User: The target is the ATP-dependent dethiobiotin synthetase BioD from Photobacterium profundum.

Target sequence: MTNAFFLTGTDTEVGKTVASRAILHAAASANIKMAGYKPVASDSTPTDEGMRNSDALYIQDASVVELDYQEVNPYAFEAAISPHLAAEQEGQVIDFDVLSAGLEHLKSKSEAVLIEGAGGWRVPISHTDFLSSWVKREKLPVILVVGVKLGCLSHAILTAEAIKNDGLELVGWVANRINPGTENYADIIKMLEKNLPGKKMGEIPYMPALKNVTYQSILI

Starting minibinder: SNKARREVFRNMVQELLDLLDESDPDDREAAEIIKDAAEEALKDEPFTDKSVNKFYEIASAYLEEHGFMETLVRLSIAIIQIMFILIMQSR

Computed backbone of the complex, before any changes:
Amino acid sequence: MTNAFFLTGTDTEVGKTVASRAILHAAASANIKMAGYKPVASDSTPTDEGMRNSDALYIQDASVVELDYQEVNPYAFEAAISPHLAAEQEGQVIDFDVLSAGLEHLKSKSEAVLIEGAGGWRVPISHTDFLSSWVKREKLPVILVVGVKLGCLSHAILTAEAIKNDGLELVGWVANRINPGTENYADIIKMLEKNLPGKKMGEIPYMPALKNVTYQSILI
Amino acid sequence: SNKARREVFRNMVQELLDLLDESDPDDREAAEIIKDAAEEALKDEPFTDKSVNKFYEIASAYLEEHGFMETLVRLSIAIIQIMFILIMQSR
């Protein structure tokens, strides 16, 4: 049975893609053919070959399995806003059956699939549905990326409660040190350890912004 | 099993060490830090995911203190690797 995992974050901009690449490269190092999936993305750029999302491109690149862009990212929207609004601006509807068919396709050509979410756990993908509703339908185990910043403890704990209330398992979490001078970092980590279910999968040290290509290359 | 977890851990530590440049004195020092932390973690009985976190805590403290930030990033990847493998094996 091919394992699939949904990777969510405490917020937007918490480093989901950095953590996703770390997991994909870790799987490759362990000789696990893991495919990356970014089913829904906003903030994409038009190109001659269609819409391209930078997070999806990073995930495609980190996947050992050879993937076409559309296999990684069936819904790429241009506007840098919530997916439900971005989809509406383009006259598109995010269809859970499309997401599920894409996932089953990736499972057929891989030993594992890592699925990167958009925004936080309850991100709307239409006026009536959240992306978390699809995750619940698929009964996926969840990995939480915690962007360590002021307020992250409340965000992380509330997110974990929401996942549990949806009947899903938070199997692991990653702390991403997104700011260089976060006061009381060690105490924050201890509180996360005390209050989050699942395994602490690691801590990503502060990497000088997405502007430092060297650190991103090491994560490959 | 306890034996299997130790073997996964030892293999991960060796892969991490293999990324270091033996001709670089900073990497040689970082390698000794990693080896010492691994030896300490392997004293645990049974060896569990808590042992892996102990390895991280020991190694990361020394690496950060000495400014070995590239190696610290590689350590973080290695920890995510073993923890993900352990999660996959438990399912």

Reply: Every structure and binding outcome here is computed rather than measured.

User: Which way does affinity move with alanine 4 to glutamate and methionine 83 to leucine?

Reply: Predicted affinity stays about level, so the starting design stands. Position 4, in helix 1, makes no lasting contact either way. In helix 4, leucine rests against target Met201 as methionine does, one hydrophobic side chain replacing another.

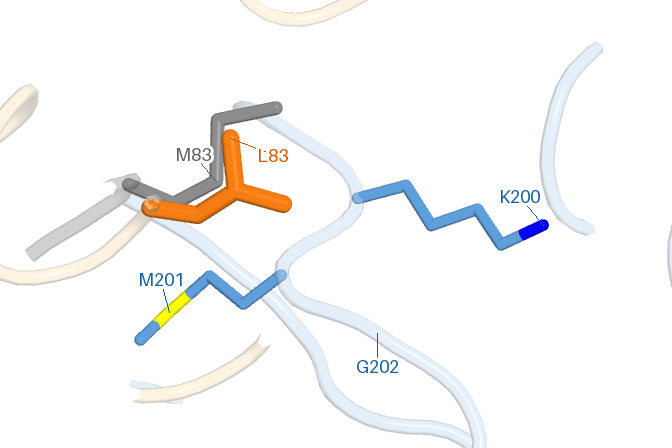
Methionine 83 to leucine near target Met201, with the old side chain gray, the new one orange and target residues blue. The close-ups each come from a single predicted structure, whose polar contacts are dashed; some don't hold up in repeat predictions, and the text doesn't count them.

User: What's the verdict on valine 73 to tyrosine, serine 76 to aspartate, isoleucine 79 to histidine and glutamine 81 to threonine?

Reply: Unfavourable, with far weaker predicted binding. These helix 4 mutations add contacts, including a hydrogen bond from Tyr73 to target Tyr215. However, Asp76 loses serine's hydrogen bond to the backbone of target Glu203 and puts one acid beside another. Repulsion may contribute, though no mutation is tested alone.

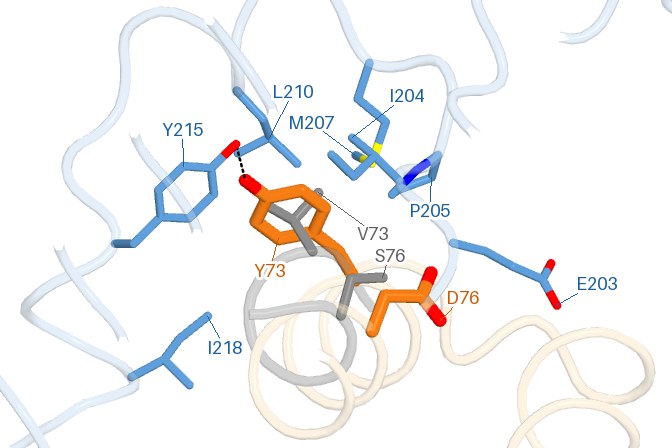
Valine 73 to tyrosine and serine 76 to aspartate, with target Glu203, Pro205 and Tyr215.

User: If the design acquires tyrosine 56 to lysine and glutamate 57 to aspartate, where does binding go?

Reply: Upward, in the prediction, making this the best design so far. In helix 3, position 56 gives up its contact with target Glu203, while the shorter Asp57 no longer sits close to target Glu193. Relief of that repulsion plausibly helps.

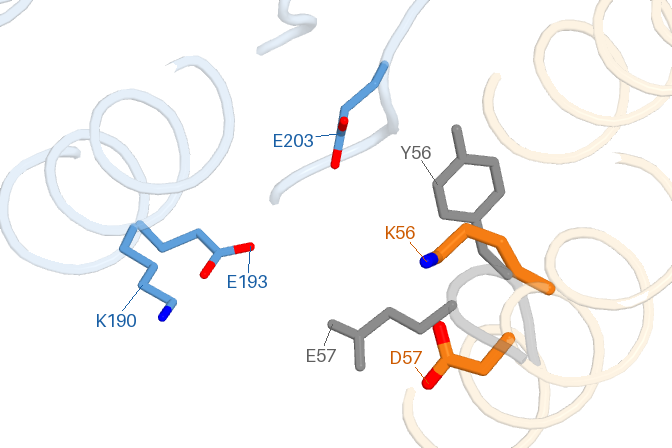
Tyrosine 56 to lysine and glutamate 57 to aspartate, with target Glu193 and Glu203.

User: Building on that, does binding go down after glutamate 15 to tyrosine and aspartate 49 to arginine?

Reply: Yes, predicted binding falls sharply. Position 15 only grazes target Ser29 either way. Asp49 in helix 3 forms a salt bridge with target Lys199, and arginine replaces that attraction with like charges, the likelier cause.

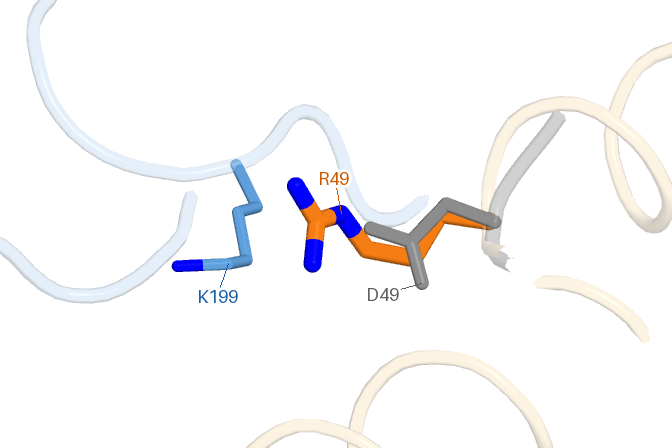
Aspartate 49 to arginine beside target Lys199.

User: Is the binder improved by glutamate 15 to aspartate and glutamine 81 to leucine?

Reply: It appears not; modelled binding is far worse. Position 15 stays peripheral. Leu81 still lies against target Ala26 and reaches Ile220, but cannot make glutamine's hydrogen bond to the backbone of target Ala22, which may be the costly loss.

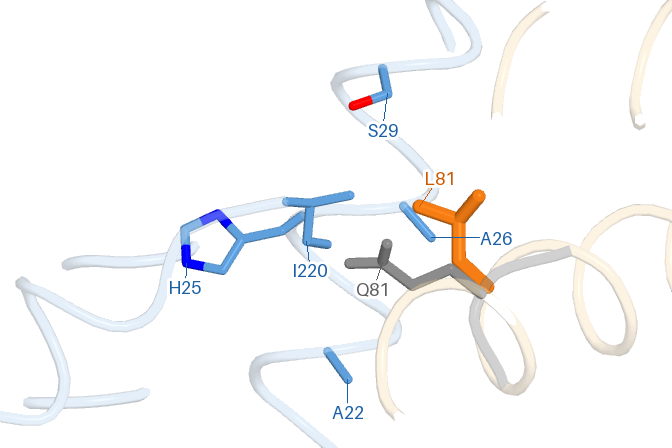
Glutamine 81 to leucine, with target Ala22, Ala26 and Ile220.

User: Does the variant with serine 76 to glutamine and isoleucine 80 to methionine lose or gain affinity?

Reply: It loses predicted affinity. Position 76 still meets target Pro205. Met80 keeps the target's hydrophobic Val174, Met201 and Ile204, trading Gly202 for Ala22. The longer side chains may fit less neatly, but the contacts give no clear reason.

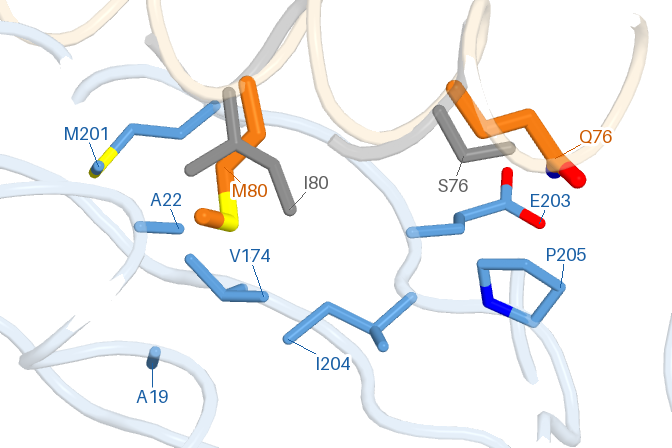
Serine 76 to glutamine and isoleucine 80 to methionine, with target Met201, Ile204 and Pro205.

User: Which way does affinity move with aspartate 49 to glutamate, methionine 69 to glutamine, glutamate 70 to tyrosine and isoleucine 80 to methionine?

Reply: Steeply downward, as computed. Beforehand, Asp49 pairs with target Lys199, Ile80 sits among hydrophobic residues, and loop positions 69 and 70 make no lasting contact. The variant cannot be placed reliably, so its contacts are unknown. Met80 features in a second loss, again with other mutations.

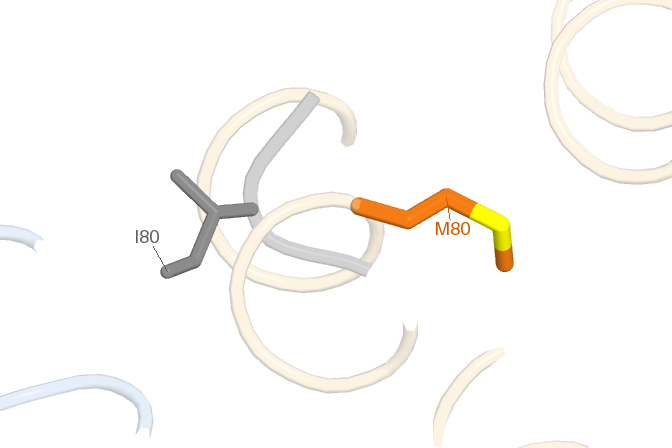
Isoleucine 80 to methionine, with the old binder overlaid on the new pose and no target residue near enough to draw.

User: What's the verdict on methionine 83 to glutamine and leucine 86 to methionine?

Reply: Neutral. Predicted binding is about unchanged, so neither is kept. Gln83 stays against target Met201 and adds a hydrogen bond to Lys199, which position 86 merely brushes either way. The new bond may only repay the cost of displacing water.

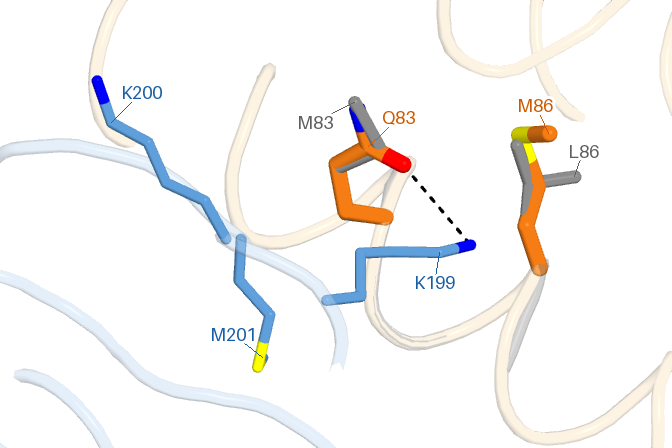
Methionine 83 to glutamine and leucine 86 to methionine, with target Lys199 and Met201.

User: Suppose the best design so far acquires methionine 12 to glutamate and leucine 86 to glutamate. Where does binding go?

Reply: Downward, the prediction says. Met12 in helix 1 lies against target Ala26 and Ser29, whereas glutamate only skims Ser29. Glu86 forms no salt bridge with nearby target Lys199. Losing nonpolar cover over Ala26 is a plausible cause.

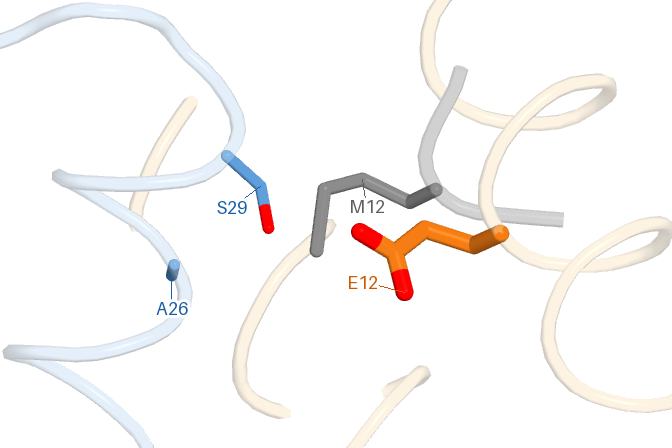
Methionine 12 to glutamate, with target Ala26 and Ser29.

User: Does binding go down after isoleucine 77 to leucine, glutamine 81 to tryptophan, phenylalanine 84 to isoleucine and isoleucine 87 to aspartate?

Reply: Yes, predicted binding drops greatly, and no dependable arrangement emerges. Beforehand, Phe84 nestles among target Phe5, Ile23, Met34, Ile143 and Met201, and Ile87 meets target Val171, Lys199 and Met201. Shrinking one, charging the other and removing Gln81's hydrogen bond could each hurt.

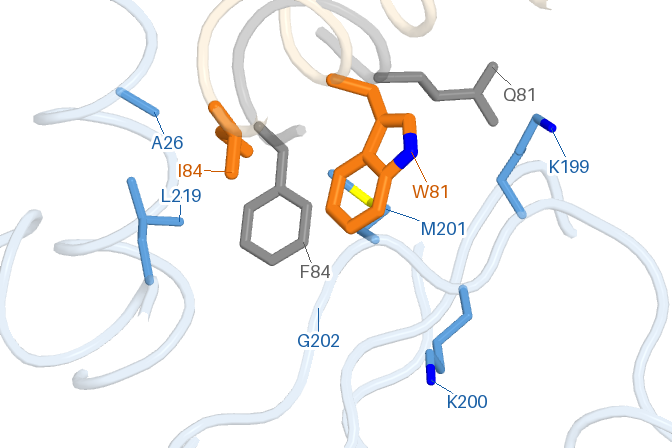
Phenylalanine 84 to isoleucine and glutamine 81 to tryptophan, with the old binder overlaid on the new pose near target Ala26 and Met201.

User: Is the binder improved by methionine 69 to tryptophan and valine 73 to proline?

Reply: It appears not; computed binding weakens. Trp69 hardly reaches target Leu210. Pro73 keeps target Pro205 and exchanges Met207 for Leu210 and Tyr215. Elsewhere, packing against target Ser29 and Lys199 is lost, so a shift of the binder may be responsible.

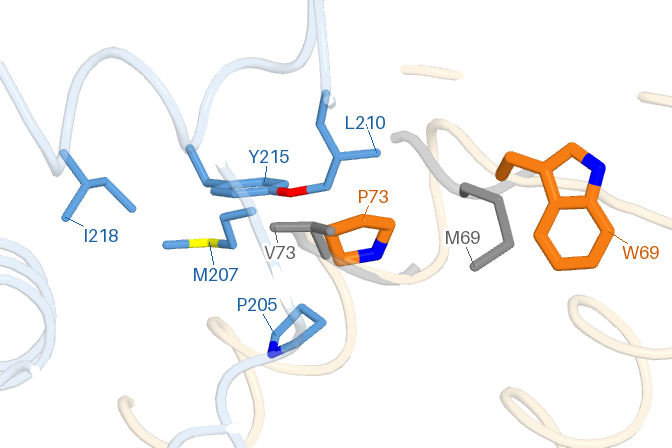
Methionine 69 to tryptophan and valine 73 to proline, with target Pro205, Leu210 and Tyr215.

User: Is affinity lost or gained with methionine 12 to phenylalanine, isoleucine 79 to valine and methionine 88 to tyrosine?

Reply: Predicted affinity is gained, and all three join the best design so far. Phe12 keeps target Ala26 and Ser29, and position 79 stays marginal. Tyr88, late in helix 4, retains target Phe5 and Ile32 and adds Asn3 and Ala112. Its broad ring is the likeliest contributor, though this step doesn't isolate it.

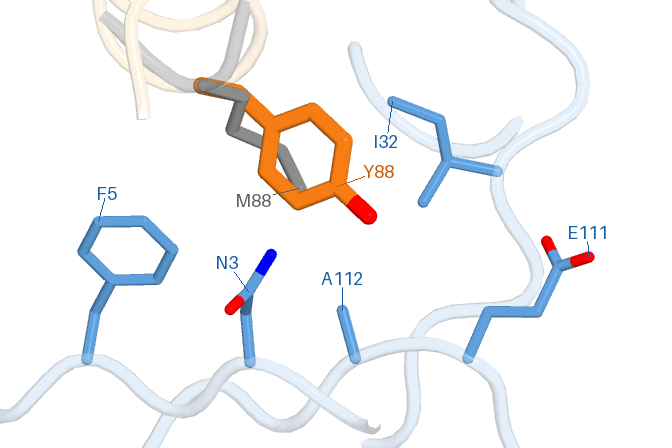
Methionine 88 to tyrosine, with target Asn3, Phe5, Ile32 and Ala112.

User: Which way does affinity move with glutamate 70 to tyrosine, arginine 74 to glutamine, isoleucine 77 to leucine and valine 79 to phenylalanine?

Reply: Downward, as modelled. Position 70 keeps target Val213, Gln74 largely releases target Ile218 as Leu77 takes it up, and Phe79 reaches target Met201 and Gly202. Contacts with target Met207 and Ala22 disappear elsewhere, perhaps because the added bulk nudges helix 4.

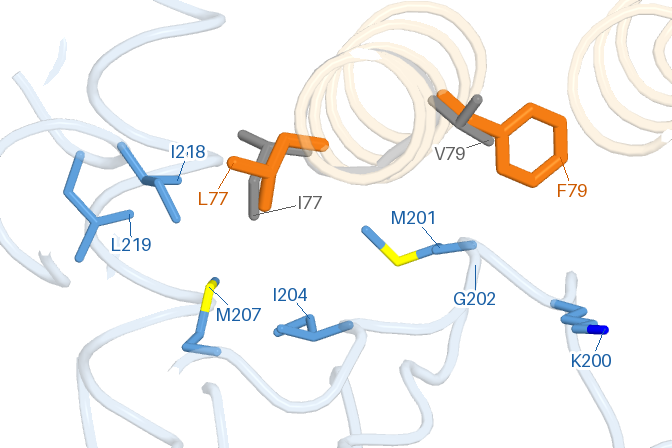
Isoleucine 77 to leucine and valine 79 to phenylalanine, with target Met201, Gly202 and Ile218.

User: What's the verdict on lysine 56 to tryptophan, valine 73 to proline, arginine 74 to leucine and methionine 83 to glutamine?

Reply: Mildly favourable: predicted binding improves slightly, and all four carry forward. Trp56 replaces a salt bridge to target Glu203 with packing and a hydrogen bond, and removes a positive charge near target Lys200. Pro73 and Leu74 both meet target Tyr215, while Gln83 bonds to the backbone of target Lys200. Pro73 appears earlier in a loss and Gln83 in a tie, so their value may depend on context.

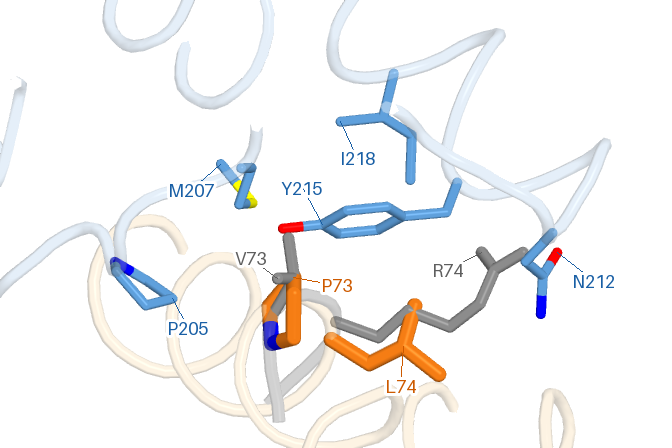
Valine 73 to proline and arginine 74 to leucine, with target Pro205, Met207 and Tyr215.

User: If that design acquires leucine 72 to valine, leucine 74 to methionine and arginine 91 to serine, where does binding go?

Reply: Probably nowhere; the prediction stays flat and none is kept. Val72 retains target Pro205, and Met74 moves from target Tyr215 to Thr214 and Ile218. Ser91 loses several contacts, including a salt bridge with target Glu169, suggesting that the binder's tail contributes little or is compensated for.

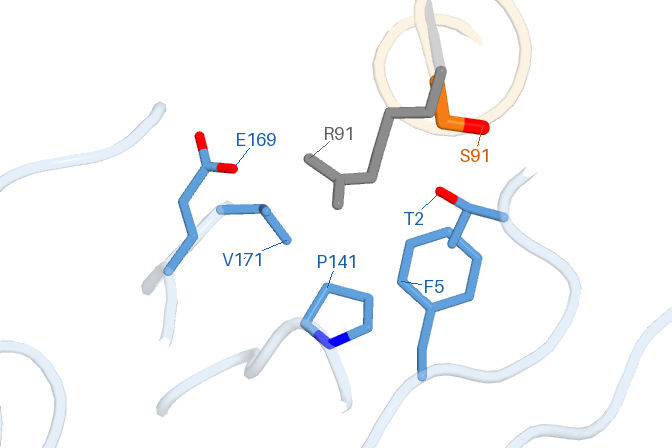
Arginine 91 to serine, with target Thr2, Phe5, Pro141 and Glu169.

User: Does binding go down after leucine 19 to histidine, leucine 74 to tyrosine and glutamine 83 to tyrosine?

Reply: Yes, it is predicted to fall. His19 in helix 1 loses leucine's faint contacts, Tyr74 leaves target Tyr215 for its neighbours, and Tyr83 gives up the backbone hydrogen bond to target Lys200. Packing on target Pro205 and Met207 also thins, so the rings may unsettle helix 4.

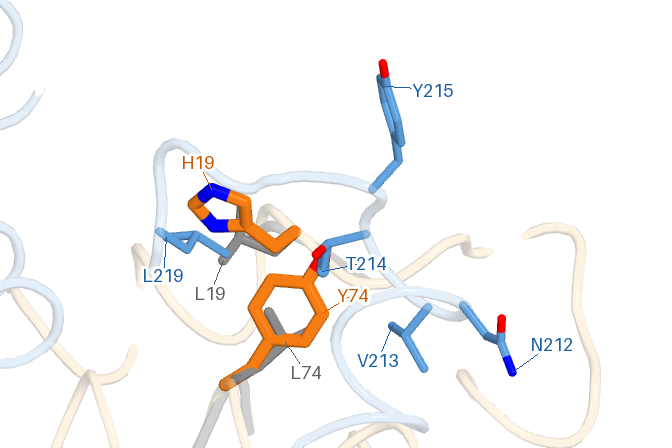
Leucine 74 to tyrosine and leucine 19 to histidine, with target Val213, Thr214 and Tyr215.

User: Which design is best overall, and what does this target want?

Reply: The best is predicted to bind far better than the start. It carries Phe12, Trp56, Asp57, Pro73, Leu74, Val79, Gln83 and Tyr88.

Its sequence: SNKARREVFRNFVQELLDLLDESDPDDREAAEIIKDAAEEALKDEPFTDKSVNKFWDIASAYLEEHGFMETLPLLSIAVIQIQFILIYQSR

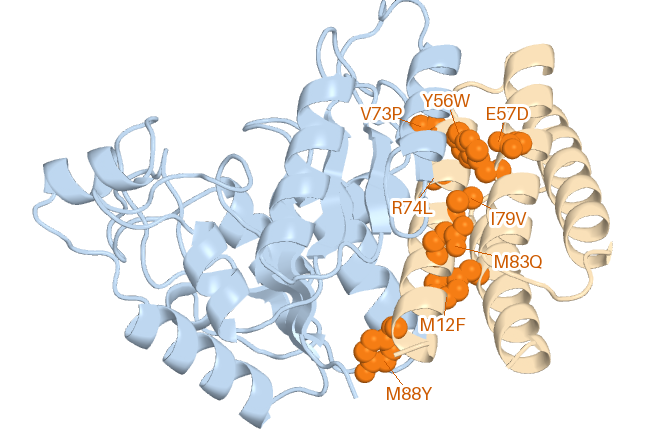
The whole complex, with the target pale blue, the binder pale orange and side chains that differ from the start as orange spheres.

The predictions favor a hydrophobic face on binder helix 4: Ile80, Phe84 and Ile87 around target Met201, an aromatic residue at 88 against target Phe5 and Ile32, and modest nonpolar side chains at 72 to 74 near target Pro205 and Tyr215. Alongside, they favor neutral polar Ser76 and Gln81, which bond to the target's backbone, while 83 appears to accept methionine, leucine or glutamine. Support comes from a nonpolar residue at 12, aspartate at 49 near target Lys199, and possibly tryptophan at 56.

They disfavor a positive charge at 49, acids at 12, 76 or 87, methionine at 80, replacing Gln81 and shrinking Phe84. Since every step combines mutations, each single-position preference remains an inference.